Reshaping a minibinder for a bacterial sorting domain

A phenylalanine ends the target chain, offering an aromatic ring at a site made of helices, strands and loops. The target is the secretion system C-terminal sorting domain-containing protein of Haliscomenobacter hydrossis, and the binder was a three-helix design of 93 residues. All structures and binding effects here were computed, not measured.

Target sequence: MFLSERLQDQPMELEWSVKKTSKLISGISGANVFPNPTSDQVTFEINLDHFQPIEVVLMDVNGHTISMKQEGYKGINRIQFSALNTFGVGLISYRIQLKEQQLSGTFIKF

Starting binder: DLSQFEYPLYFFLEEAKKYKKTKDEKLYFKLRKVIIQVIQYLERMRKSVKEEYKKTKSEKLKIEIELIKEIIKTLKKILKFIDEEYILEKLKQ

Co-folded model of the target and the binder:
Amino acid sequence: MFLSERLQDQPMELEWSVKKTSKLISGISGANVFPNPTSDQVTFEINLDHFQPIEVVLMDVNGHTISMKQEGYKGINRIQFSALNTFGVGLISYRIQLKEQQLSGTFIKF
Amino acid sequence: DLSQFEYPLYFFLEEAKKYKKTKDEKLYFKLRKVIIQVIQYLERMRKSVKEEYKKTKSEKLKIEIELIKEIIKTLKKILKFIDEEYILEKLKQ
């Protein structure tokens, strides 16, 4: 099997593709979960309009879970998982459970 | 929910360029594994959003389906780039 040597010189096309796709994404608001990707810790920033409990559950691709609960106050609440060492590299799913609603998404451990 | 992929796309691009410069096999396999997981997740999400679109005919969902498709396409380009660099490097060794 022969590789095209021209493919080694295509980083500009790749950069353009990433920039174009990222522009399509930007302007969509979502939950603030950072850093993403992360190596060892992740912070969830959750804006609440009233007092209520918050539960955040993380799950890796193998179904292993960890969770945190805290009381949430009106305004910005921050929940930090500071030791992701037990999760493997890859996609981590999250669920944020509030009293009347649930938010979900993913972040990347790298 | 799709906004969560904006920065990771740039991150994967930069890691792919780093692999080209360093030829670090650990980085290649790590990056490849993670990109594939993200593609698989997005393919499942696209299927789920398509089912909801059939029920509701929401134009918002149709736009979301197309955006997911574009993200997957871009990820596959990054994956192809590192795979071809890896194969080329192995042929030179």

Each trial made replacements in the current lead, the best binder up to that point.

The first trial changed lysine 30 to leucine and glutamate 85 to tyrosine. The lysine, in helix 2, lay against target Val89 and Phe110; the glutamate, in helix 3, had no steady partner. Against the current lead, predicted binding was about equivalent, and neither replacement was kept. Binder Leu30 held only Val89 while Tyr85 reached target Leu7, so gains and losses may have cancelled.

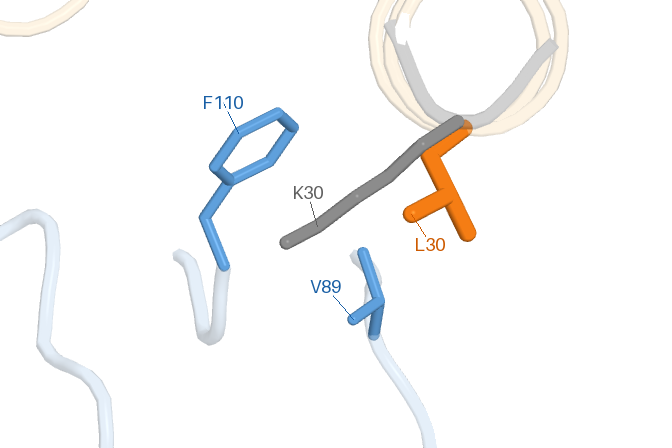
Lysine 30 to leucine beside target Val89 and Phe110, with the old side chain gray, the new one orange and target residues blue. Each close-up shows one of several predicted models, with close polar atoms joined by dashes; a bond that most other predictions lack is treated as absent in the text.

The second trial changed tyrosine 10 to isoleucine and lysine 17 to histidine in helix 1, and lysine 77 to isoleucine in helix 3. The tyrosine touched target Val18, Lys19 and Ser22; the lysines made, respectively, a salt bridge to target Glu15 and a hydrogen bond to target Ser17. This set roughly matched the current lead in the predictions and was dropped. Binder Ile10 and His17 only grazed the target, but Ile77 met target Leu14, perhaps offsetting the lost polar bonds.

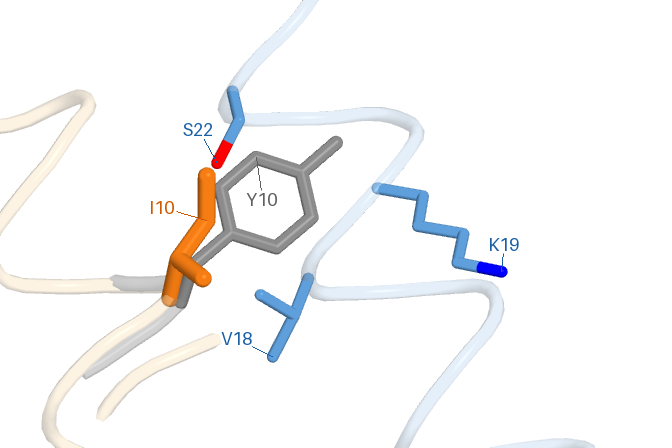
Tyrosine 10 to isoleucine beside target Val18, Lys19 and Ser22.

The third trial changed phenylalanine 12 to tryptophan and glutamine 37 to arginine. The phenylalanine rested on target Ile108, and the glutamine hydrogen-bonded to the backbone of target Leu91. In simulations, the variant was predicted to bind far less favorably than the current lead. It could not be placed reliably, so no contacts explained the loss, though either larger side chain might have crowded the target's strands.

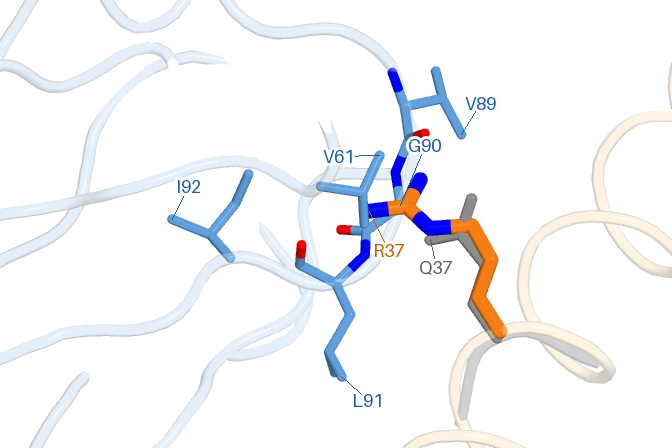
Glutamine 37 to arginine, laid onto the earlier pose, near target Val61, Val89 and Leu91.

The fourth trial changed tyrosine 10 to tryptophan and phenylalanine 12 to tyrosine. The old rings touched the target helix around Val18 and the strand at Ile108, respectively. Predicted binding was far weaker than the current lead's. No dependable arrangement emerged; extra bulk or a hydroxyl against a nonpolar surface could have been responsible.

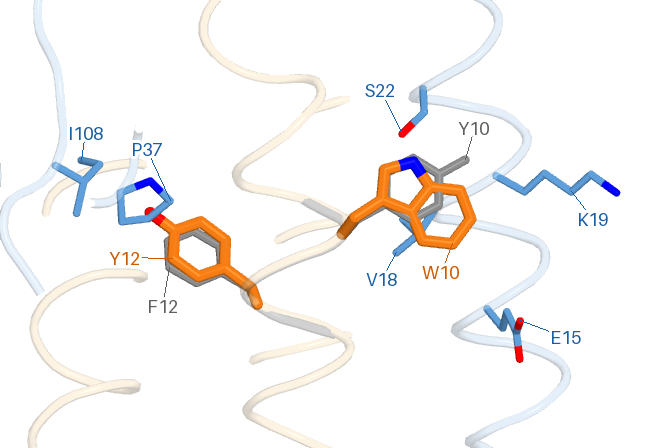
Tyrosine 10 to tryptophan and phenylalanine 12 to tyrosine near target Val18, Ser22 and Ile108.

The fifth trial changed lysine 33 to leucine and glutamate 70 to aspartate. The lysine brushed target Val89, and the glutamate leaned on target Leu24. The pair was computed to perform about as well as the current lead, which stayed. Binder Leu33 still just reached Val89, and the shorter Asp70 skimmed target Thr21 and Leu24, suggesting that both positions were peripheral.

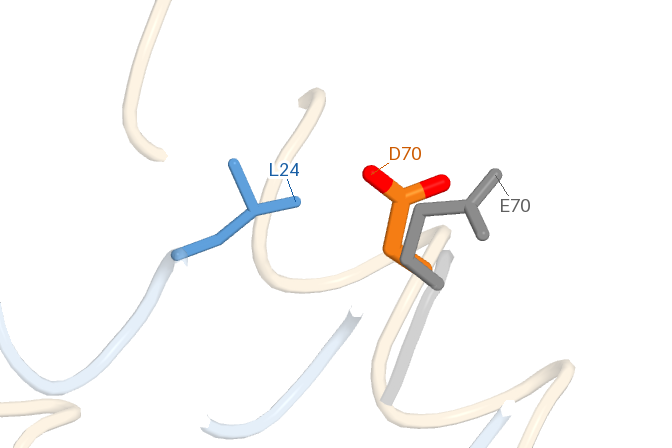
Glutamate 70 to aspartate beside target Leu24.

The sixth trial changed serine 3 to glutamate and valine 34 to isoleucine. The serine touched target Ile28, and the valine target Phe110. The modelled variant bound far less favorably than the current lead. Its position was uncertain, leaving a charge beside a nonpolar loop residue and crowding near Phe110 as guesses at the cause.

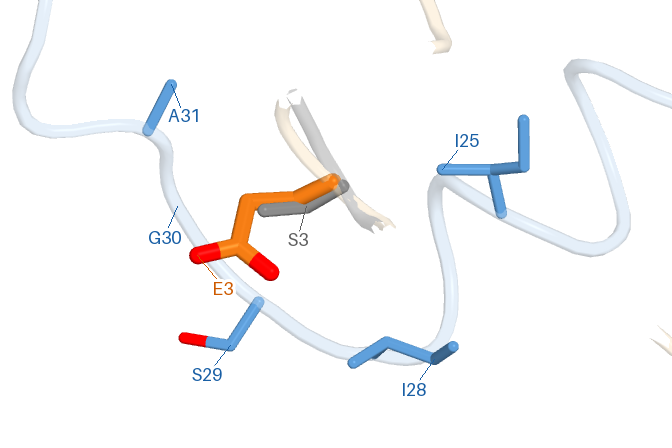
Serine 3 to glutamate near target Ile25, Ile28 and Ser29.

The seventh trial changed proline 8 to tyrosine and tyrosine 10 to leucine. The proline, in helix 1, sat against target Asn36 and Ile108; the tyrosine touched target Val18, Lys19 and Ser22. Predicted binding was stronger, and this variant became the current lead. Binder Tyr8 kept the proline's partners, reached target Leu91, and hydrogen-bonded to target Asn36, Thr106 and the backbone of Thr106 and Phe107. Binder Leu10 made only light contact, and Gln4 lost its backbone bond to target Asn36. A ring that covered the strands while its hydroxyl found polar partners probably helped, although the replacements were not tested separately.

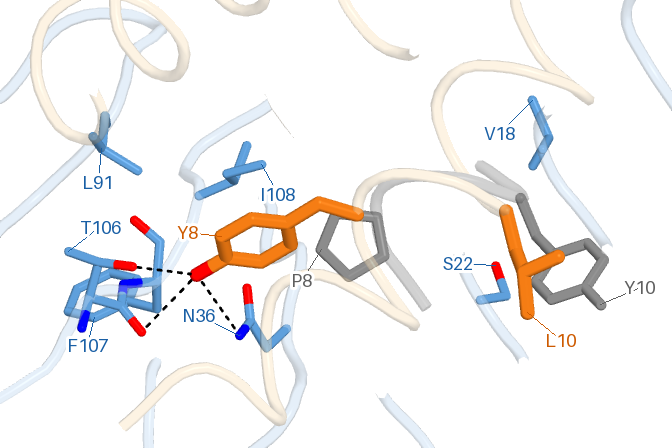
Proline 8 to tyrosine and tyrosine 10 to leucine with target Val18, Asn36, Thr106, Phe107 and Ile108.

The eighth trial changed leucine 10 to alanine and leucine 31 to phenylalanine. The former grazed target Val18 and Ser22; the latter rested on target Phe110. This set about equalled the current lead in the predictions and was not kept. Binder Ala10 and Phe31 only brushed target Val18 and Phe110, respectively, so position 10 apparently needed little bulk, and the added ring found no close stacking.

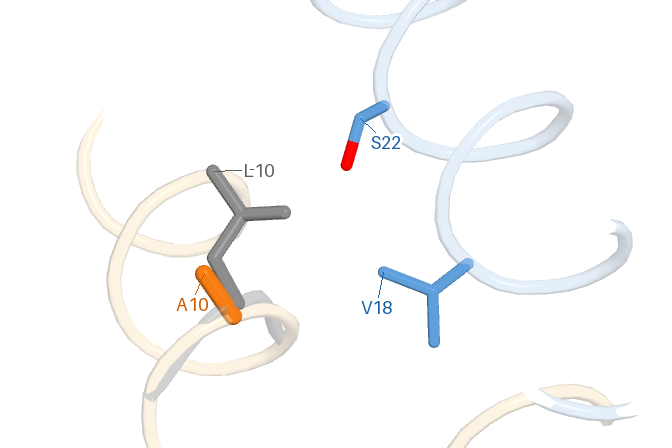
Leucine 10 to alanine beside target Val18 and Ser22.

The ninth trial changed leucine 13 to lysine and lysine 17 to asparagine. The leucine touched target Leu14, Glu15 and Val18, and the lysine paired with that glutamate's charge. The variant was computed to bind about as favorably as the current lead, which was retained. Binder Lys13 lost Leu14 but took over the salt bridge, while Asn17 hydrogen-bonded to the same glutamate. Relocating the charge pair seemingly brought no net gain.

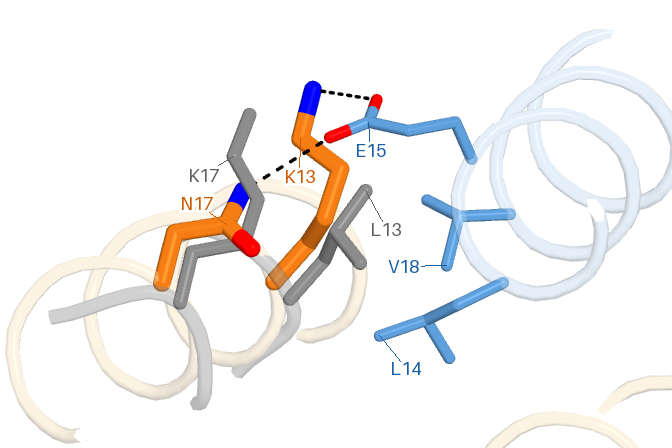
Leucine 13 to lysine and lysine 17 to asparagine with target Leu14, Glu15 and Val18.

The tenth trial changed leucine 31 to lysine and glutamine 37 to arginine. The leucine met target Phe110; the glutamine touched target Val61 and bonded to the Leu91 backbone. Against the current lead, predicted binding was far weaker. No trustworthy complex resulted, but two long, charged side chains plausibly suited this largely nonpolar patch poorly.

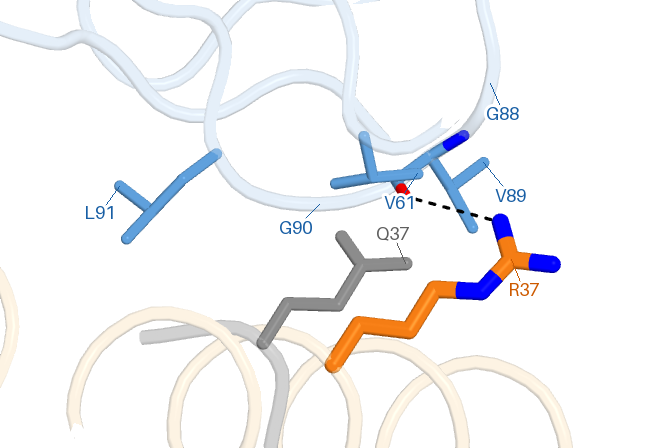
Glutamine 37 to arginine near target Val61, Gly90 and Leu91.

The eleventh trial changed glutamate 6 to lysine, lysine 30 to proline and glutamine 37 to alanine. The glutamate touched target Ser22, Ile25 and Ser26, the lysine target Val89 and Phe110, and the glutamine target Val61 and Leu91. The set was predicted to underperform the current lead by a wide margin. Without a reliable structure the cause remained open: proline can disrupt a helix, alanine lacks glutamine's hydrogen-bonding amide, and a charge had been reversed.

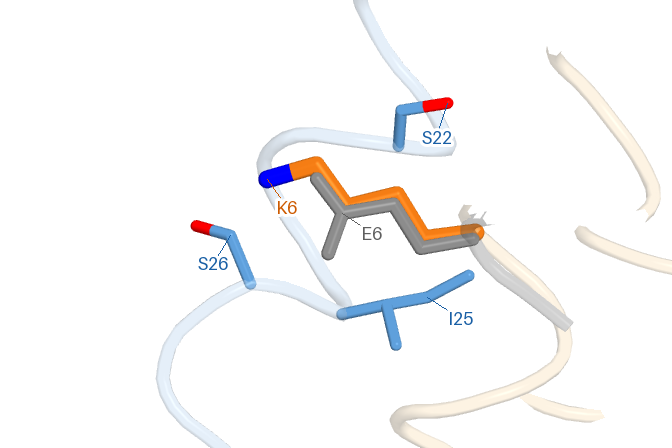
Glutamate 6 to lysine, laid onto the earlier pose, near target Ser22, Ile25 and Ser26.

The twelfth trial changed glutamate 15 to tyrosine, valine 34 to leucine and glutamate 70 to leucine. The first two touched target Phe110, the valine also Ile108, and the third target Leu24. The variant was predicted to bind far less favorably than the current lead. Its placement was unresolved, but this second setback involving a larger residue 34 hinted at limited room there.

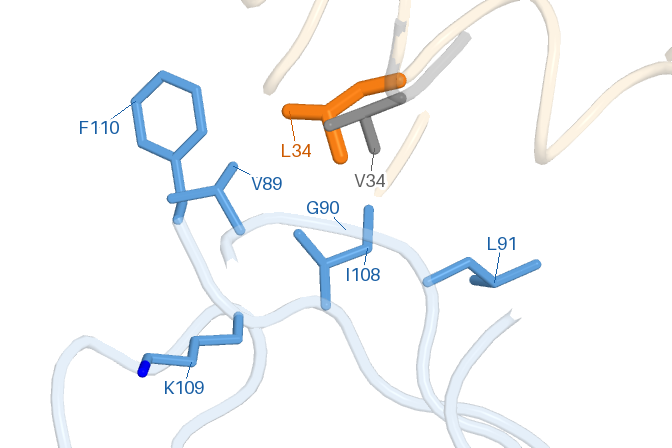
Valine 34 to leucine near target Gly90, Ile108 and Phe110.

The thirteenth trial changed tyrosine 7 to glutamine and glutamate 15 to glutamine. The tyrosine by then had no steady contact, and the glutamate lay against target Phe110. Computed binding was stronger than the current lead's, and both replacements were carried forward. Binder Gln7 touched target Asn36, and Gln15 stayed on Phe110. Removing a negative charge near the end of the target chain may have helped, as may the new contact.

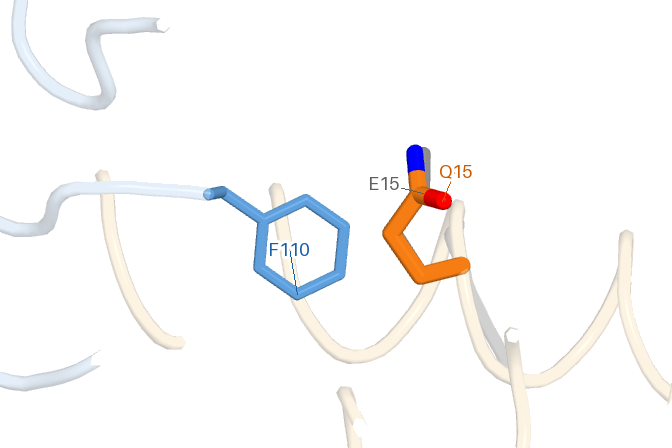
Glutamate 15 to glutamine beside target Phe110.

The fourteenth trial changed glutamine 4 to leucine, glutamate 6 to tyrosine and leucine 13 to methionine. The glutamine hydrogen-bonded to target Thr106, the glutamate touched target Ser22, Ile25 and Ser26, and the leucine target Leu14, Glu15 and Val18. This set outperformed the current lead in the predictions and succeeded it. Binder Leu4 gave up the hydrogen bonds, Tyr6 lay across target Thr21, Ser22 and Ile25, and binder Met13 held target Leu14 and Val18. A better fit along the target helix may have outweighed the lost bonds.

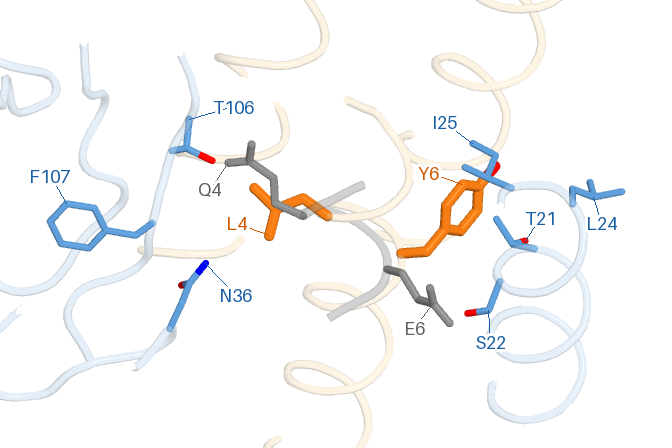
Glutamate 6 to tyrosine and glutamine 4 to leucine with target Thr21, Ser22, Ile25, Asn36 and Thr106.

The fifteenth trial changed leucine 10 to tyrosine and glutamate 43 to arginine. The leucine now rested on target Val18; the glutamate, in helix 2, had no lasting partner. In simulations, the variant was predicted to bind less favorably than the current lead. Neither new residue held the target, and binder Tyr6 lost target Ile25, perhaps because the ring at position 10 shifted helix 1.

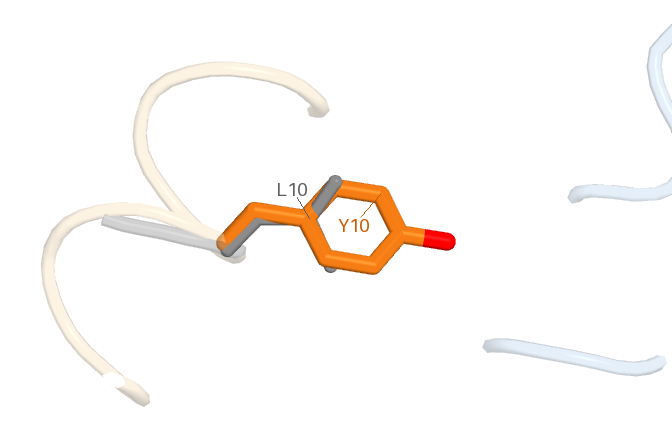
Leucine 10 to tyrosine, with the old binder laid onto the new pose and no target residue close enough to draw.

The sixteenth trial changed leucine 10 to tyrosine and valine 34 to threonine. The leucine touched target Val18, and the valine target Ile108 and Phe110. Against the current lead, predicted binding was weaker. Binder Tyr10 again found no steady partner, and the more polar Thr34 exchanged target Phe110 for Gly90. Either loss of nonpolar contact could have mattered.

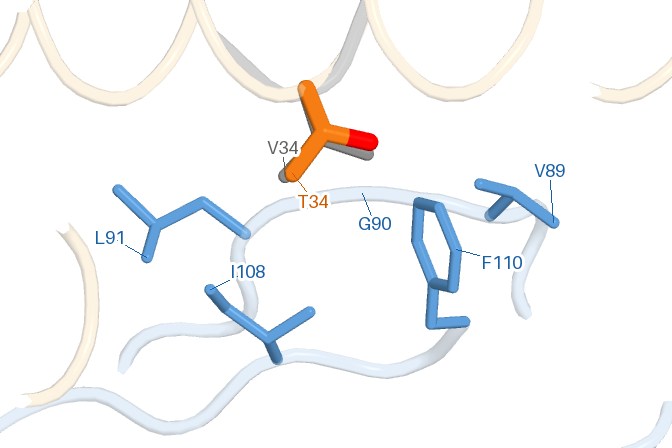
Valine 34 to threonine, with the old binder laid onto the new pose, near target Gly90, Ile108 and Phe110.

The seventeenth trial changed tyrosine 8 to proline and methionine 13 to leucine, restoring two starting residues. The tyrosine bonded to target Asn36, Thr106 and Phe107; the methionine touched target Leu14 and Val18. The pair fell far short of the current lead in the predictions. Binder Pro8 touched target Asn36, Pro37 and Ile108 without hydrogen bonds, whereas binder Leu13 kept both of methionine's partners, making the lost tyrosine the likelier cause.

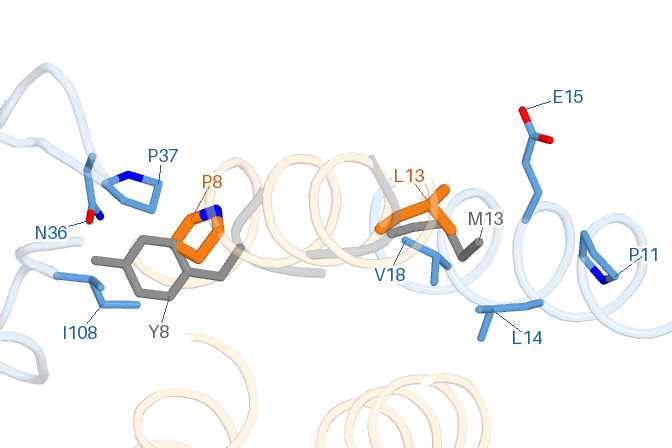
Tyrosine 8 to proline and methionine 13 to leucine with target Leu14, Val18, Asn36, Pro37 and Ile108.

The best design came from the fourteenth trial and was predicted to bind far better than the start. It carried Leu4, Tyr6, Gln7, Tyr8, Leu10, Met13 and Gln15.

Final binder: DLSLFYQYLLFFMEQAKKYKKTKDEKLYFKLRKVIIQVIQYLERMRKSVKEEYKKTKSEKLKIEIELIKEIIKTLKKILKFIDEEYILEKLKQ

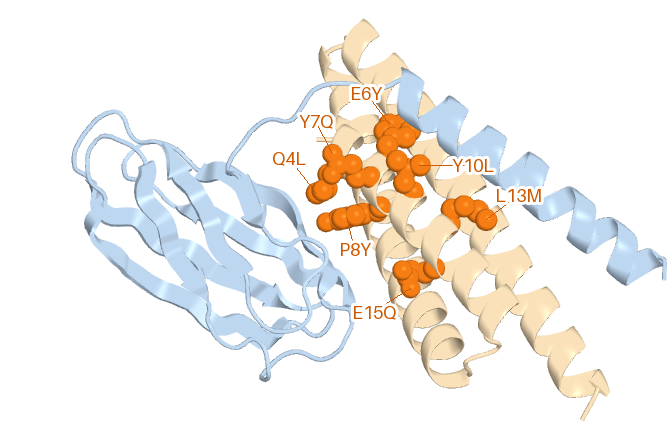
The final complex, with the target pale blue, the binder pale orange and side chains that differ from the start as orange spheres.

Overall, the predictions favored a tyrosine at binder position 8, joining ring contact with hydrogen bonds around target Asn36 and Thr106. Along the target helix they favored an aromatic residue at binder position 6, a modest aliphatic one at 10 and a flexible nonpolar one at 13. Around target Ile108 and Phe110, they favored binder Phe11, Phe12, Leu31 and a compact Val34, with neutral glutamines at 15 and, facing the target Leu91 backbone, at 37. They disfavored variants with large rings at binder position 10, larger or polar residues at 34, altered rings at 12, glutamate at 3, lysine at 31, proline at 8 or 30, or no glutamine at 37. Because replacements always came in groups, each single-position preference remained an inference.